Researcher: The target is a bacterial anti-sigma factor antagonist: MEIKKTKDTGKLTIDIDGRLDTTTAPQLEKELGEQLNGVTELVFDLEKLEYISSAGLRVLLSAQKTMNKQGKMVVKNANEAVMEIFDVTGFVDILNIEGA

The starting binder is a nanobody, numbered sequentially along its chain: QLQLVESGGGLVQAGGSLRLSCTASGSYEIIGWFRQGPGKEREFVAYIISLNGRTYYADSVKGRFTISRDNAKNTLYLQMNSLKSEDTAVYYCAAYVLTDEYLELVWGKGTRVTVSS

Modeller: All structures and outcomes here come from computation, not from experiment.

Researcher: What is the predicted binding consequence of the binder replacements I49L/L51W/L103Y?

Modeller: A steep decline. Binder Leu51 originally rests against target Gly90, Phe91 and Ile94, while binder Ile49 and Leu103 only graze the surface. The variant cannot be placed reliably. Tryptophan may be too bulky for that patch, but no replacement is isolated.

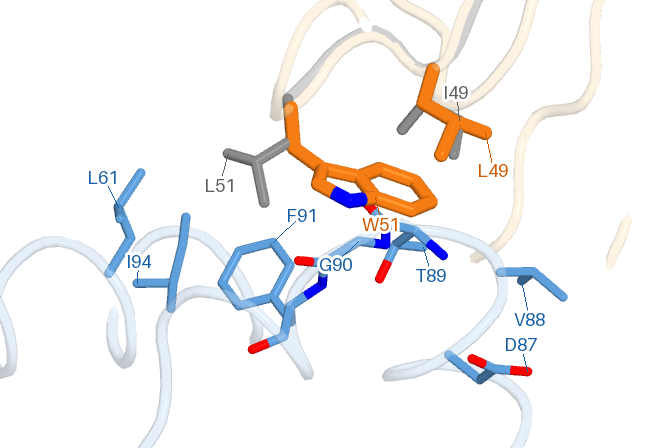
L51W and I49L on the earlier pose, with old side chains gray, new ones orange, and target residues including Gly90, Phe91 and Ile94 blue. Dashes in these pictures mark polar contacts in a single prediction; only those that persist from model to model count as bonds in the text.

Researcher: Is D100L/E101R/L103I an improvement or a regression over the template, the best design so far?

Modeller: A large predicted regression, with no dependable pose. In the template, still the starting design, Asp100 hydrogen-bonds to target Thr22 and Ser53. Leucine's side chain cannot make such bonds, which plausibly contributes.

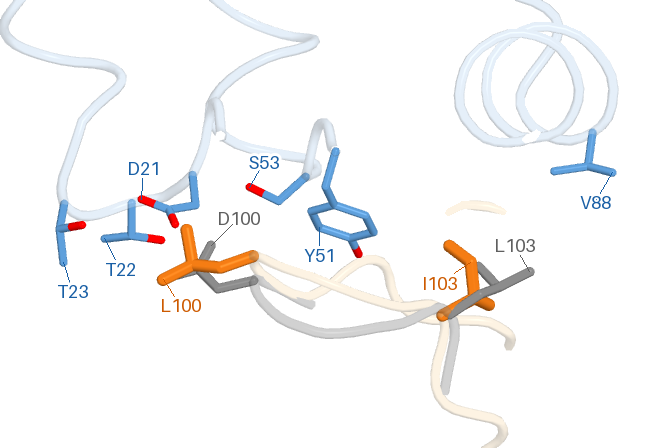
D100L and L103I on the earlier pose, near target Thr22, Ser53 and Val88.

Researcher: Does S27R/R54K/E101Q reduce the binder's affinity?

Modeller: No, predicted affinity stays about level. Binder Lys54 keeps the positive charge and the salt bridge to target Asp93, and binder Gln101 remains peripheral. Binder Arg27 approaches the similarly charged target Arg58 without evident net cost.

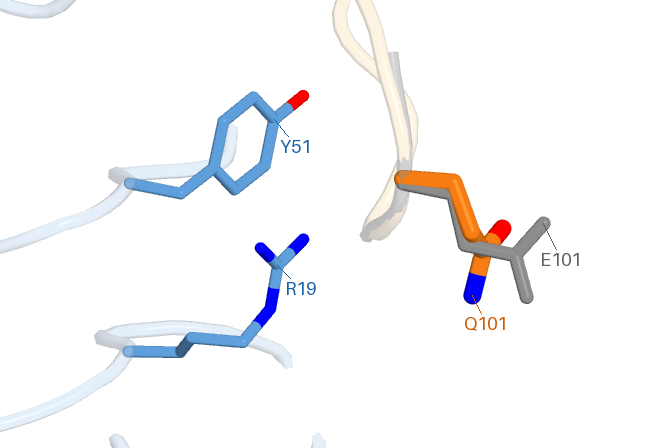
E101Q beside target Arg19 and Tyr51.

Researcher: Is E29F/L51I/L105Q favourable or unfavourable for binding?

Modeller: Unfavourable, as modelled. The template's Glu29 lies against target Thr89, its Leu51 covers the hydrophobic patch, and its Leu105 makes no lasting contact. The variant's placement is uncertain, so contacts cannot explain the decline.

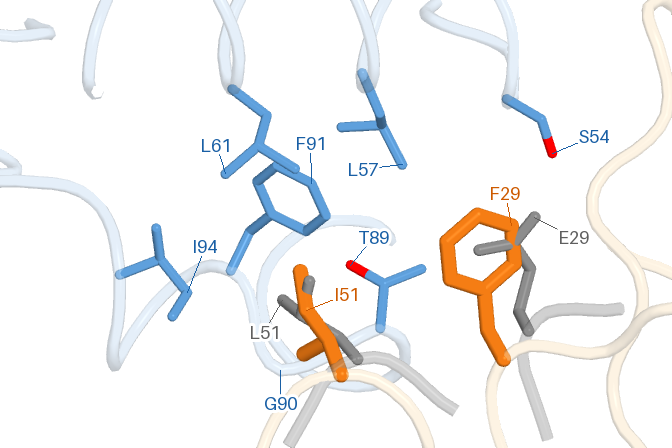
L51I and E29F near target Thr89, Phe91 and Ile94.

Researcher: Would L51I/Y102R make this binder worse or better?

Modeller: Better, by prediction, and it becomes the template. Binder Ile51 keeps target Gly90, Phe91 and Ile94 and also reaches Leu61, perhaps filling the patch more fully. Binder Arg102 retains the backbone hydrogen bond to target Tyr51. Either replacement could be responsible.

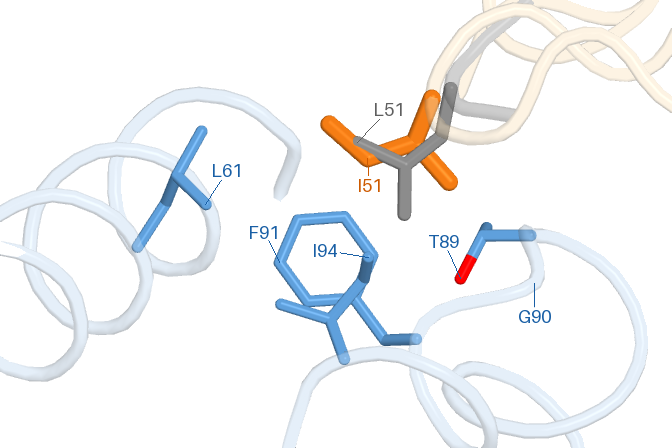
L51I among target Leu61, Gly90, Phe91 and Ile94.

Researcher: With E29D/E101R, is binding tightened or loosened?

Modeller: Greatly loosened, in the prediction. The binder's shorter Asp29 trades packing against target Thr89 for a hydrogen bond to target Ser54, while its Arg101 stays peripheral. Binder Asn52 loses its bond to target Asp93, and binder Leu98 its packing against target Ser54, suggesting a wider disturbance.

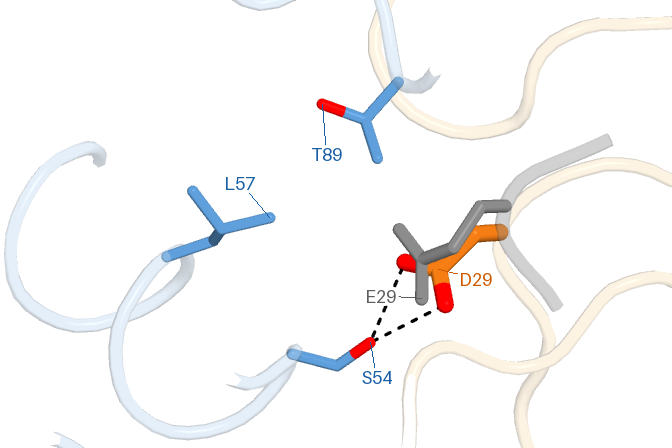
E29D near target Ser54, Leu57 and Thr89.

Researcher: Briefly, what does I49L/T99S/D100G do to binding?

Modeller: A sharp decline is predicted, and no reliable pose emerges. Glycine removes the binder's Asp100 side chain from target Thr22 and Ser53 and may make the loop floppier, though the two milder replacements could also contribute.

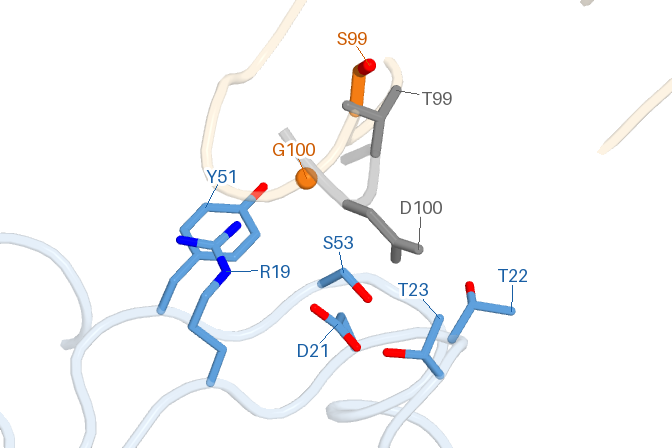
D100G and T99S on the earlier pose, near target Thr22, Tyr51 and Ser53.

Researcher: Against the template, is R54Y/R102Y an improvement or a regression?

Modeller: A predicted regression. The binder's uncharged Tyr54 only brushes target Asp93, where arginine makes a salt bridge. Binder position 102 keeps its backbone bond to target Tyr51, so the lost charge pair is the likelier cause.

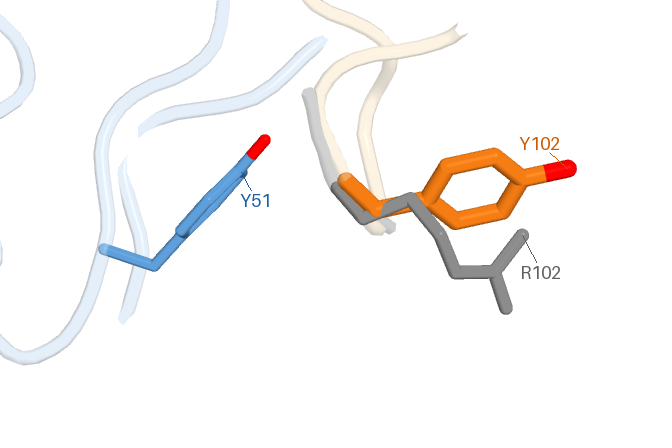
R102Y beside target Tyr51.

Researcher: Does I30R/I51L/E101R reduce affinity for the target?

Modeller: No, it raises predicted affinity greatly, making this the new template. Where binder Ile30 only skims target Val88, Arg30 packs against it and hydrogen-bonds to the backbone of target Asp87 and Val88. Arginine's long reach and hydrogen-bond donors suit exposed carbonyls.

Binder Arg101 gains a backbone bond to target Arg19, while binder Leu51 gives up target Leu61. The binder's Ile49, Tyr96 and Leu103 settle against target Gly90, Val88 and Glu84 respectively, although its Leu98 loses backbone bonds to target Ser54. This round alone cannot divide the credit.

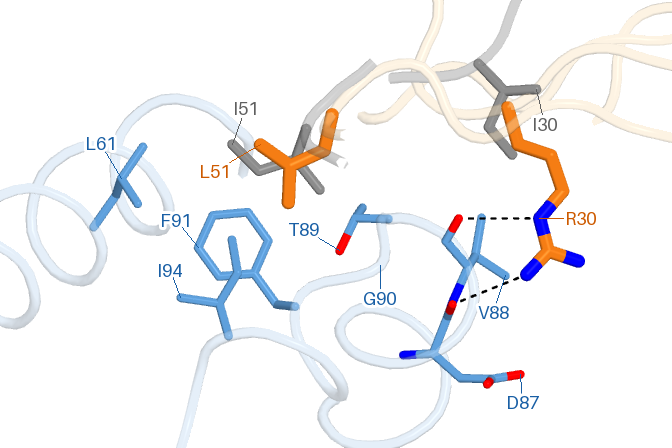
I51L and I30R near target Asp87, Val88, Phe91 and Ile94.

Researcher: Does L51I/T99N/R101E count as favourable or unfavourable?

Modeller: Neither; it looks neutral in the prediction, and the template stays. Binder Asn99 keeps the backbone bond to target Tyr51. The binder loses packing against target Phe91 and a bond to target Arg19, but regains one to target Ser54. Since positions 51 and 101 revert without net cost, binder Arg30 probably explains the preceding gain.

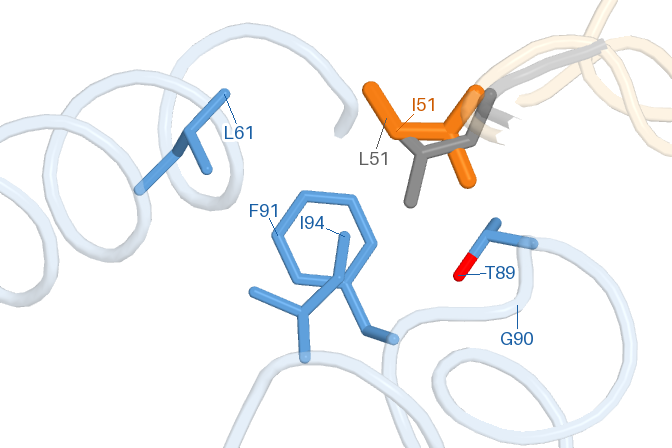
L51I near target Gly90, Phe91 and Ile94.

Researcher: Hypothetically, would R30T/L51F/L98I make binding worse or better?

Modeller: Much worse, as computed. The binder's short Thr30 bonds to the backbone of target Val88 but misses Asp87. Binder Phe51 loses target Gly90, and binder Ile98 loses target Ser54 and Leu57, perhaps because branching near the backbone fits poorly there. All three losses may matter.

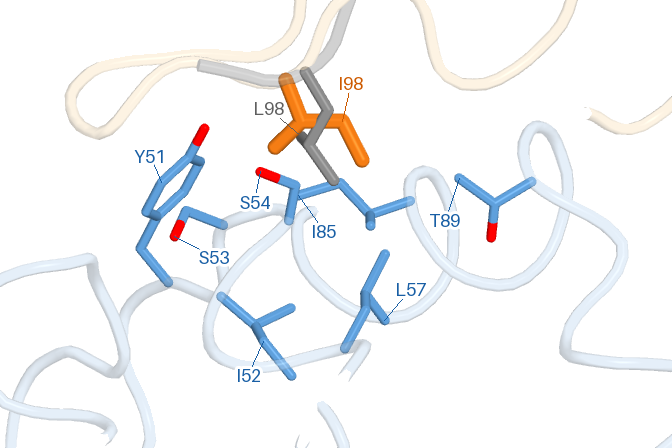
L98I near target Ser53, Ser54, Leu57 and Ile85.

Researcher: Does R30Y/R54H/L98V tighten or loosen binding?

Modeller: It is expected to loosen it severely. There is no trustworthy pose, but the chemistry suggests three costs to the binder: tyrosine lacks Arg30's several donors, mostly neutral histidine pairs poorly with target Asp93, and valine has less reach than Leu98.

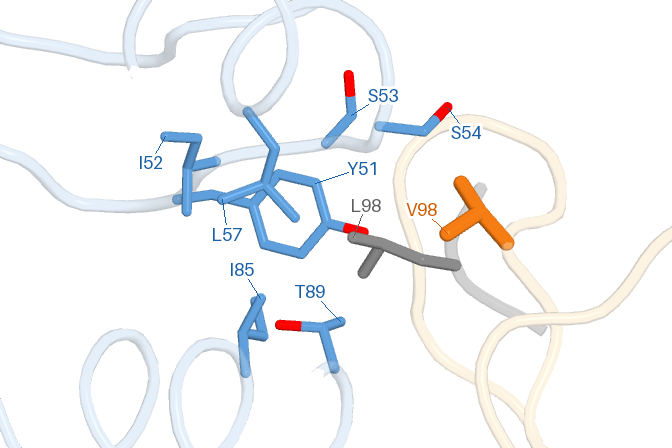
L98V on the earlier pose, near target Ser54, Leu57 and Ile85.

Researcher: How would you sum up the effect of L98V/T99V/L103F?

Modeller: A large predicted decline, with the binder's placement unresolved. Template Leu98 fits against target Ser53, Ser54, Leu57 and Ile85, and template Leu103 against target Glu84, Ile85 and Val88. Shrinking one and enlarging the other may spoil the fit, though both stay hydrophobic.

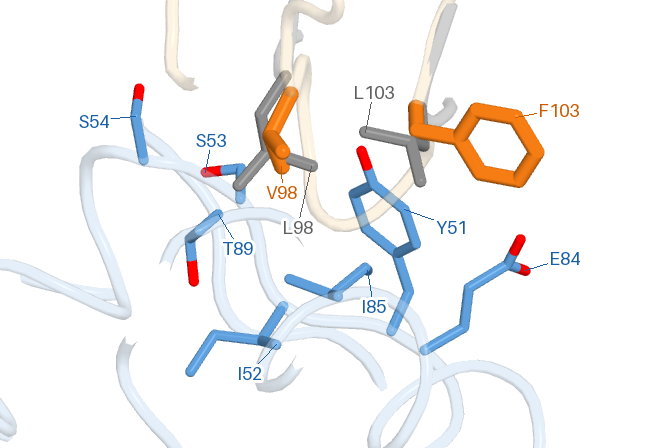
L98V and L103F on the earlier pose, near target Ser53, Glu84 and Ile85.

Researcher: In terms of binding, is R101E/R102Q an improvement or a regression?

Modeller: Neither; it is predicted to perform on par, so the template stands. These binder positions still bond to target Arg19 and Tyr51 through their own backbone, which probably explains why even a charge reversal is tolerated.

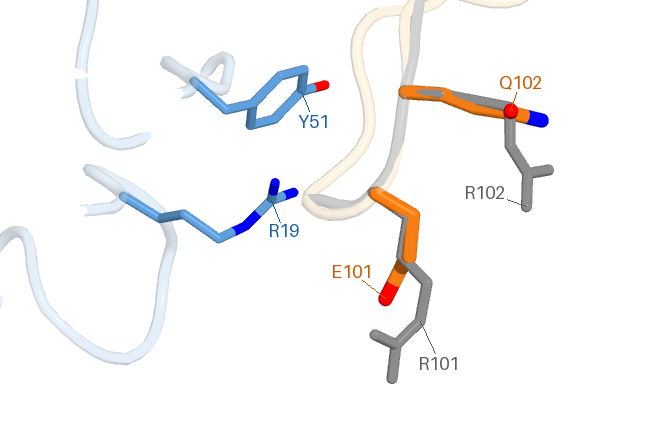
R101E and R102Q beside target Arg19 and Tyr51.

Researcher: Does I49L/L51V/Y96S lower affinity?

Modeller: Yes, modelled affinity falls. Binder Leu49 and Val51 keep the same packing partners, but its small Ser96 hardly reaches target Val88. Binder Arg30 loses both bonds to the target backbone, and binder Arg101 its bond to target Arg19. The tyrosine ring may help hold this arrangement together.

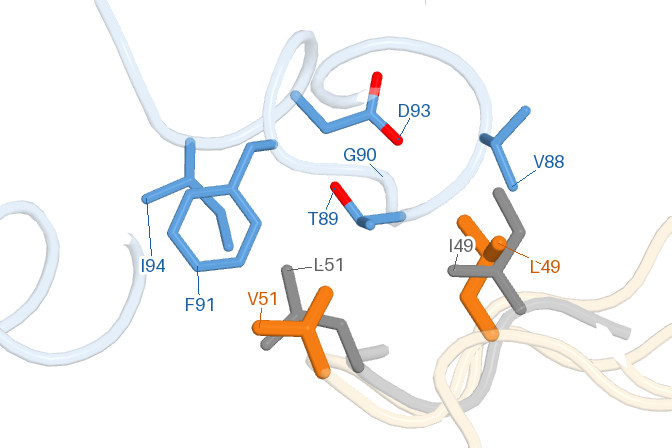
L51V and I49L near target Gly90, Phe91 and Ile94.

Researcher: Is D100I/R101E/R102M favourable or unfavourable for binding?

Modeller: Strongly unfavourable, by prediction. Binder Ile100 keeps the backbone bond to target Arg19 but loses aspartate's contacts with target Asp21, Thr22 and Ser53. Binder Glu101 loses its backbone bond, while Met102 keeps its own. Because positions 101 and 102 tolerate other changes, D100I is the main suspect.

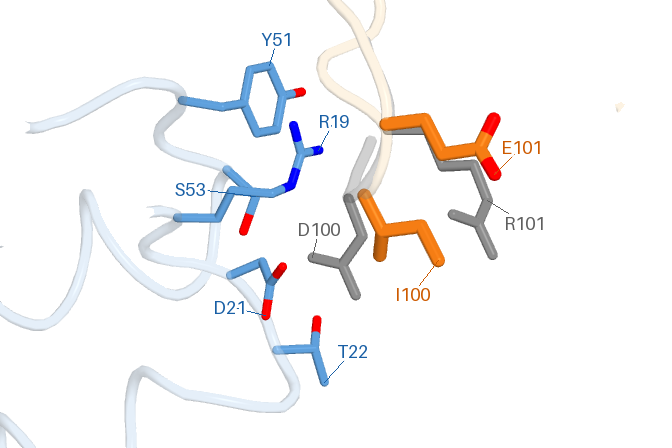
D100I and R101E near target Arg19, Thr22 and Ser53.

Researcher: Would E29V/T99N leave the binder worse or better?

Modeller: Neither better nor worse in predicted binding, so the template is unchanged. Binder Val29 lies against target Thr89 as glutamate does, suggesting that the charge is dispensable. Binder Asn99 preserves the backbone bond to target Tyr51.

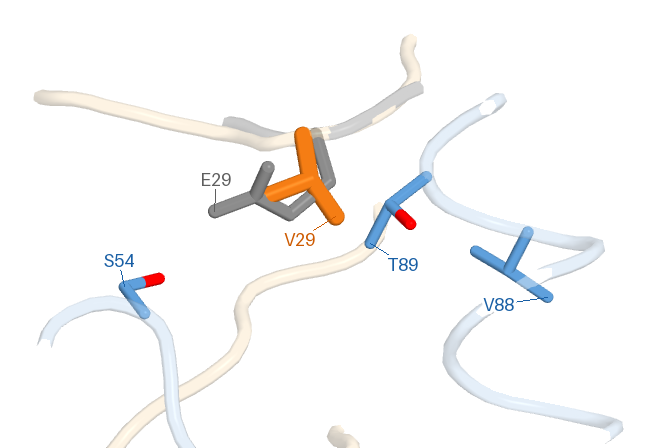
E29V near target Ser54, Val88 and Thr89.

Researcher: With Y96L/T99Y, is binding tightened or loosened?

Modeller: Much loosened, by the look of the prediction. Both positions keep their contacts, with target Val88 and Tyr51 respectively. Yet binder Arg30, Leu98 and Arg101 lose interactions with target Asp87, Ser54 and Arg19, in that order, so the altered bulk may displace other parts of the interface.

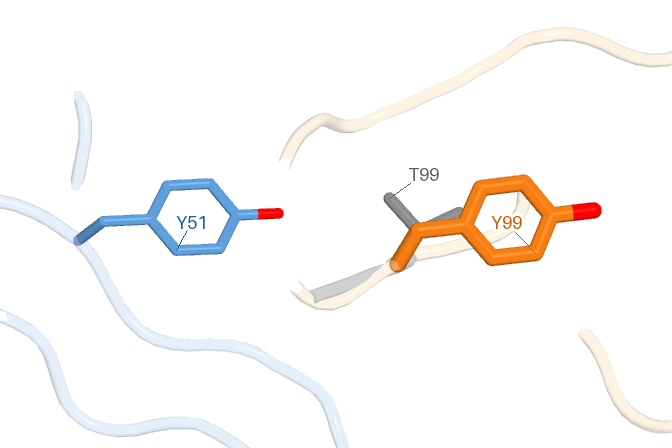
T99Y beside target Tyr51.

Researcher: In short, what is the binding consequence of L51F/D100G/R101F?

Modeller: A steep computed decline. Binder Phe51 adds contact with target Thr89, but binder Gly100 loses the bonds to target Thr22 and Ser53, and binder Phe101 the bond to target Arg19. Binder Arg30 also lets go of target Asp87. Extra packing apparently cannot offset the missing hydrogen bonds.

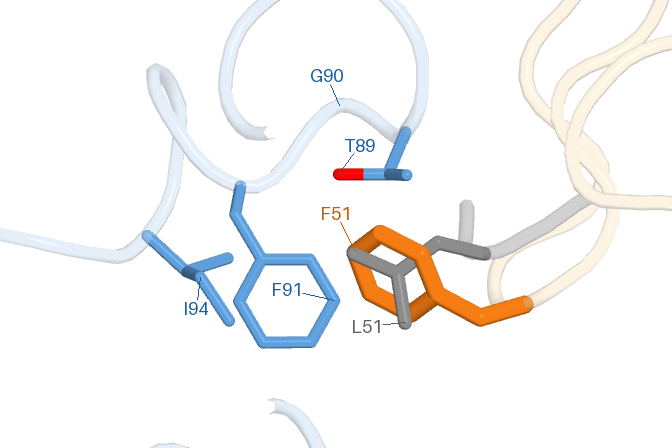
L51F near target Thr89, Gly90, Phe91 and Ile94.

Researcher: Which design is best overall?

Modeller: The template from round nine, which differs from the start by I30R/E101R/Y102R and is predicted to bind far better: QLQLVESGGGLVQAGGSLRLSCTASGSYERIGWFRQGPGKEREFVAYIISLNGRTYYADSVKGRFTISRDNAKNTLYLQMNSLKSEDTAVYYCAAYVLTDRRLELVWGKGTRVTVSS

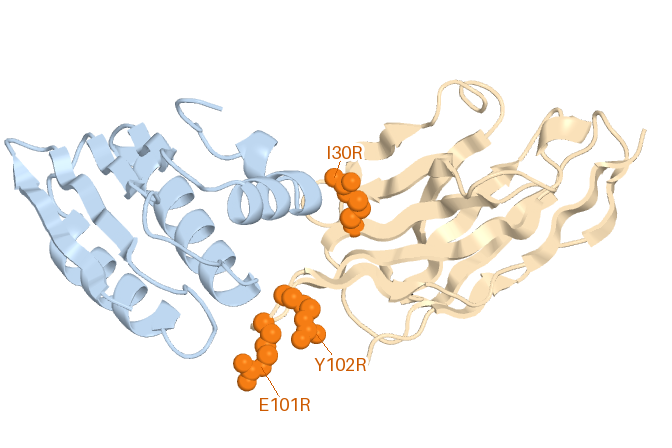
The whole final complex, with the target pale blue, the binder pale orange and side chains that differ from the start as orange spheres.

Researcher: What does this target want from a binder?

Modeller: The predictions favour three polar anchors on the binder. Arg30 reaches the target backbone at Asp87 and Val88. Asp100 bonds to target Thr22 and Ser53, despite the like charge of target Asp21 nearby. Arginine or lysine at 54 pairs with target Asp93.

They also favour closely fitted hydrophobic side chains on the binder: Leu98 against target Leu57 and Ile85, leucine or isoleucine at 51 by target Phe91 and Ile94, and Tyr96 and Leu103 around target Val88. Binder positions 99, 101 and 102 bond through their backbone and allow more variety, with threonine or asparagine at 99, either charge at 101, and arginine or glutamine at 102.

Since the replacements come in groups, the warnings are inferences. The predictions argue against removing the binder's Asp100 or Arg30, losing the positive charge at 54, and placing valine or isoleucine at 98, aspartate at 29, or aromatic rings at 51 or 99.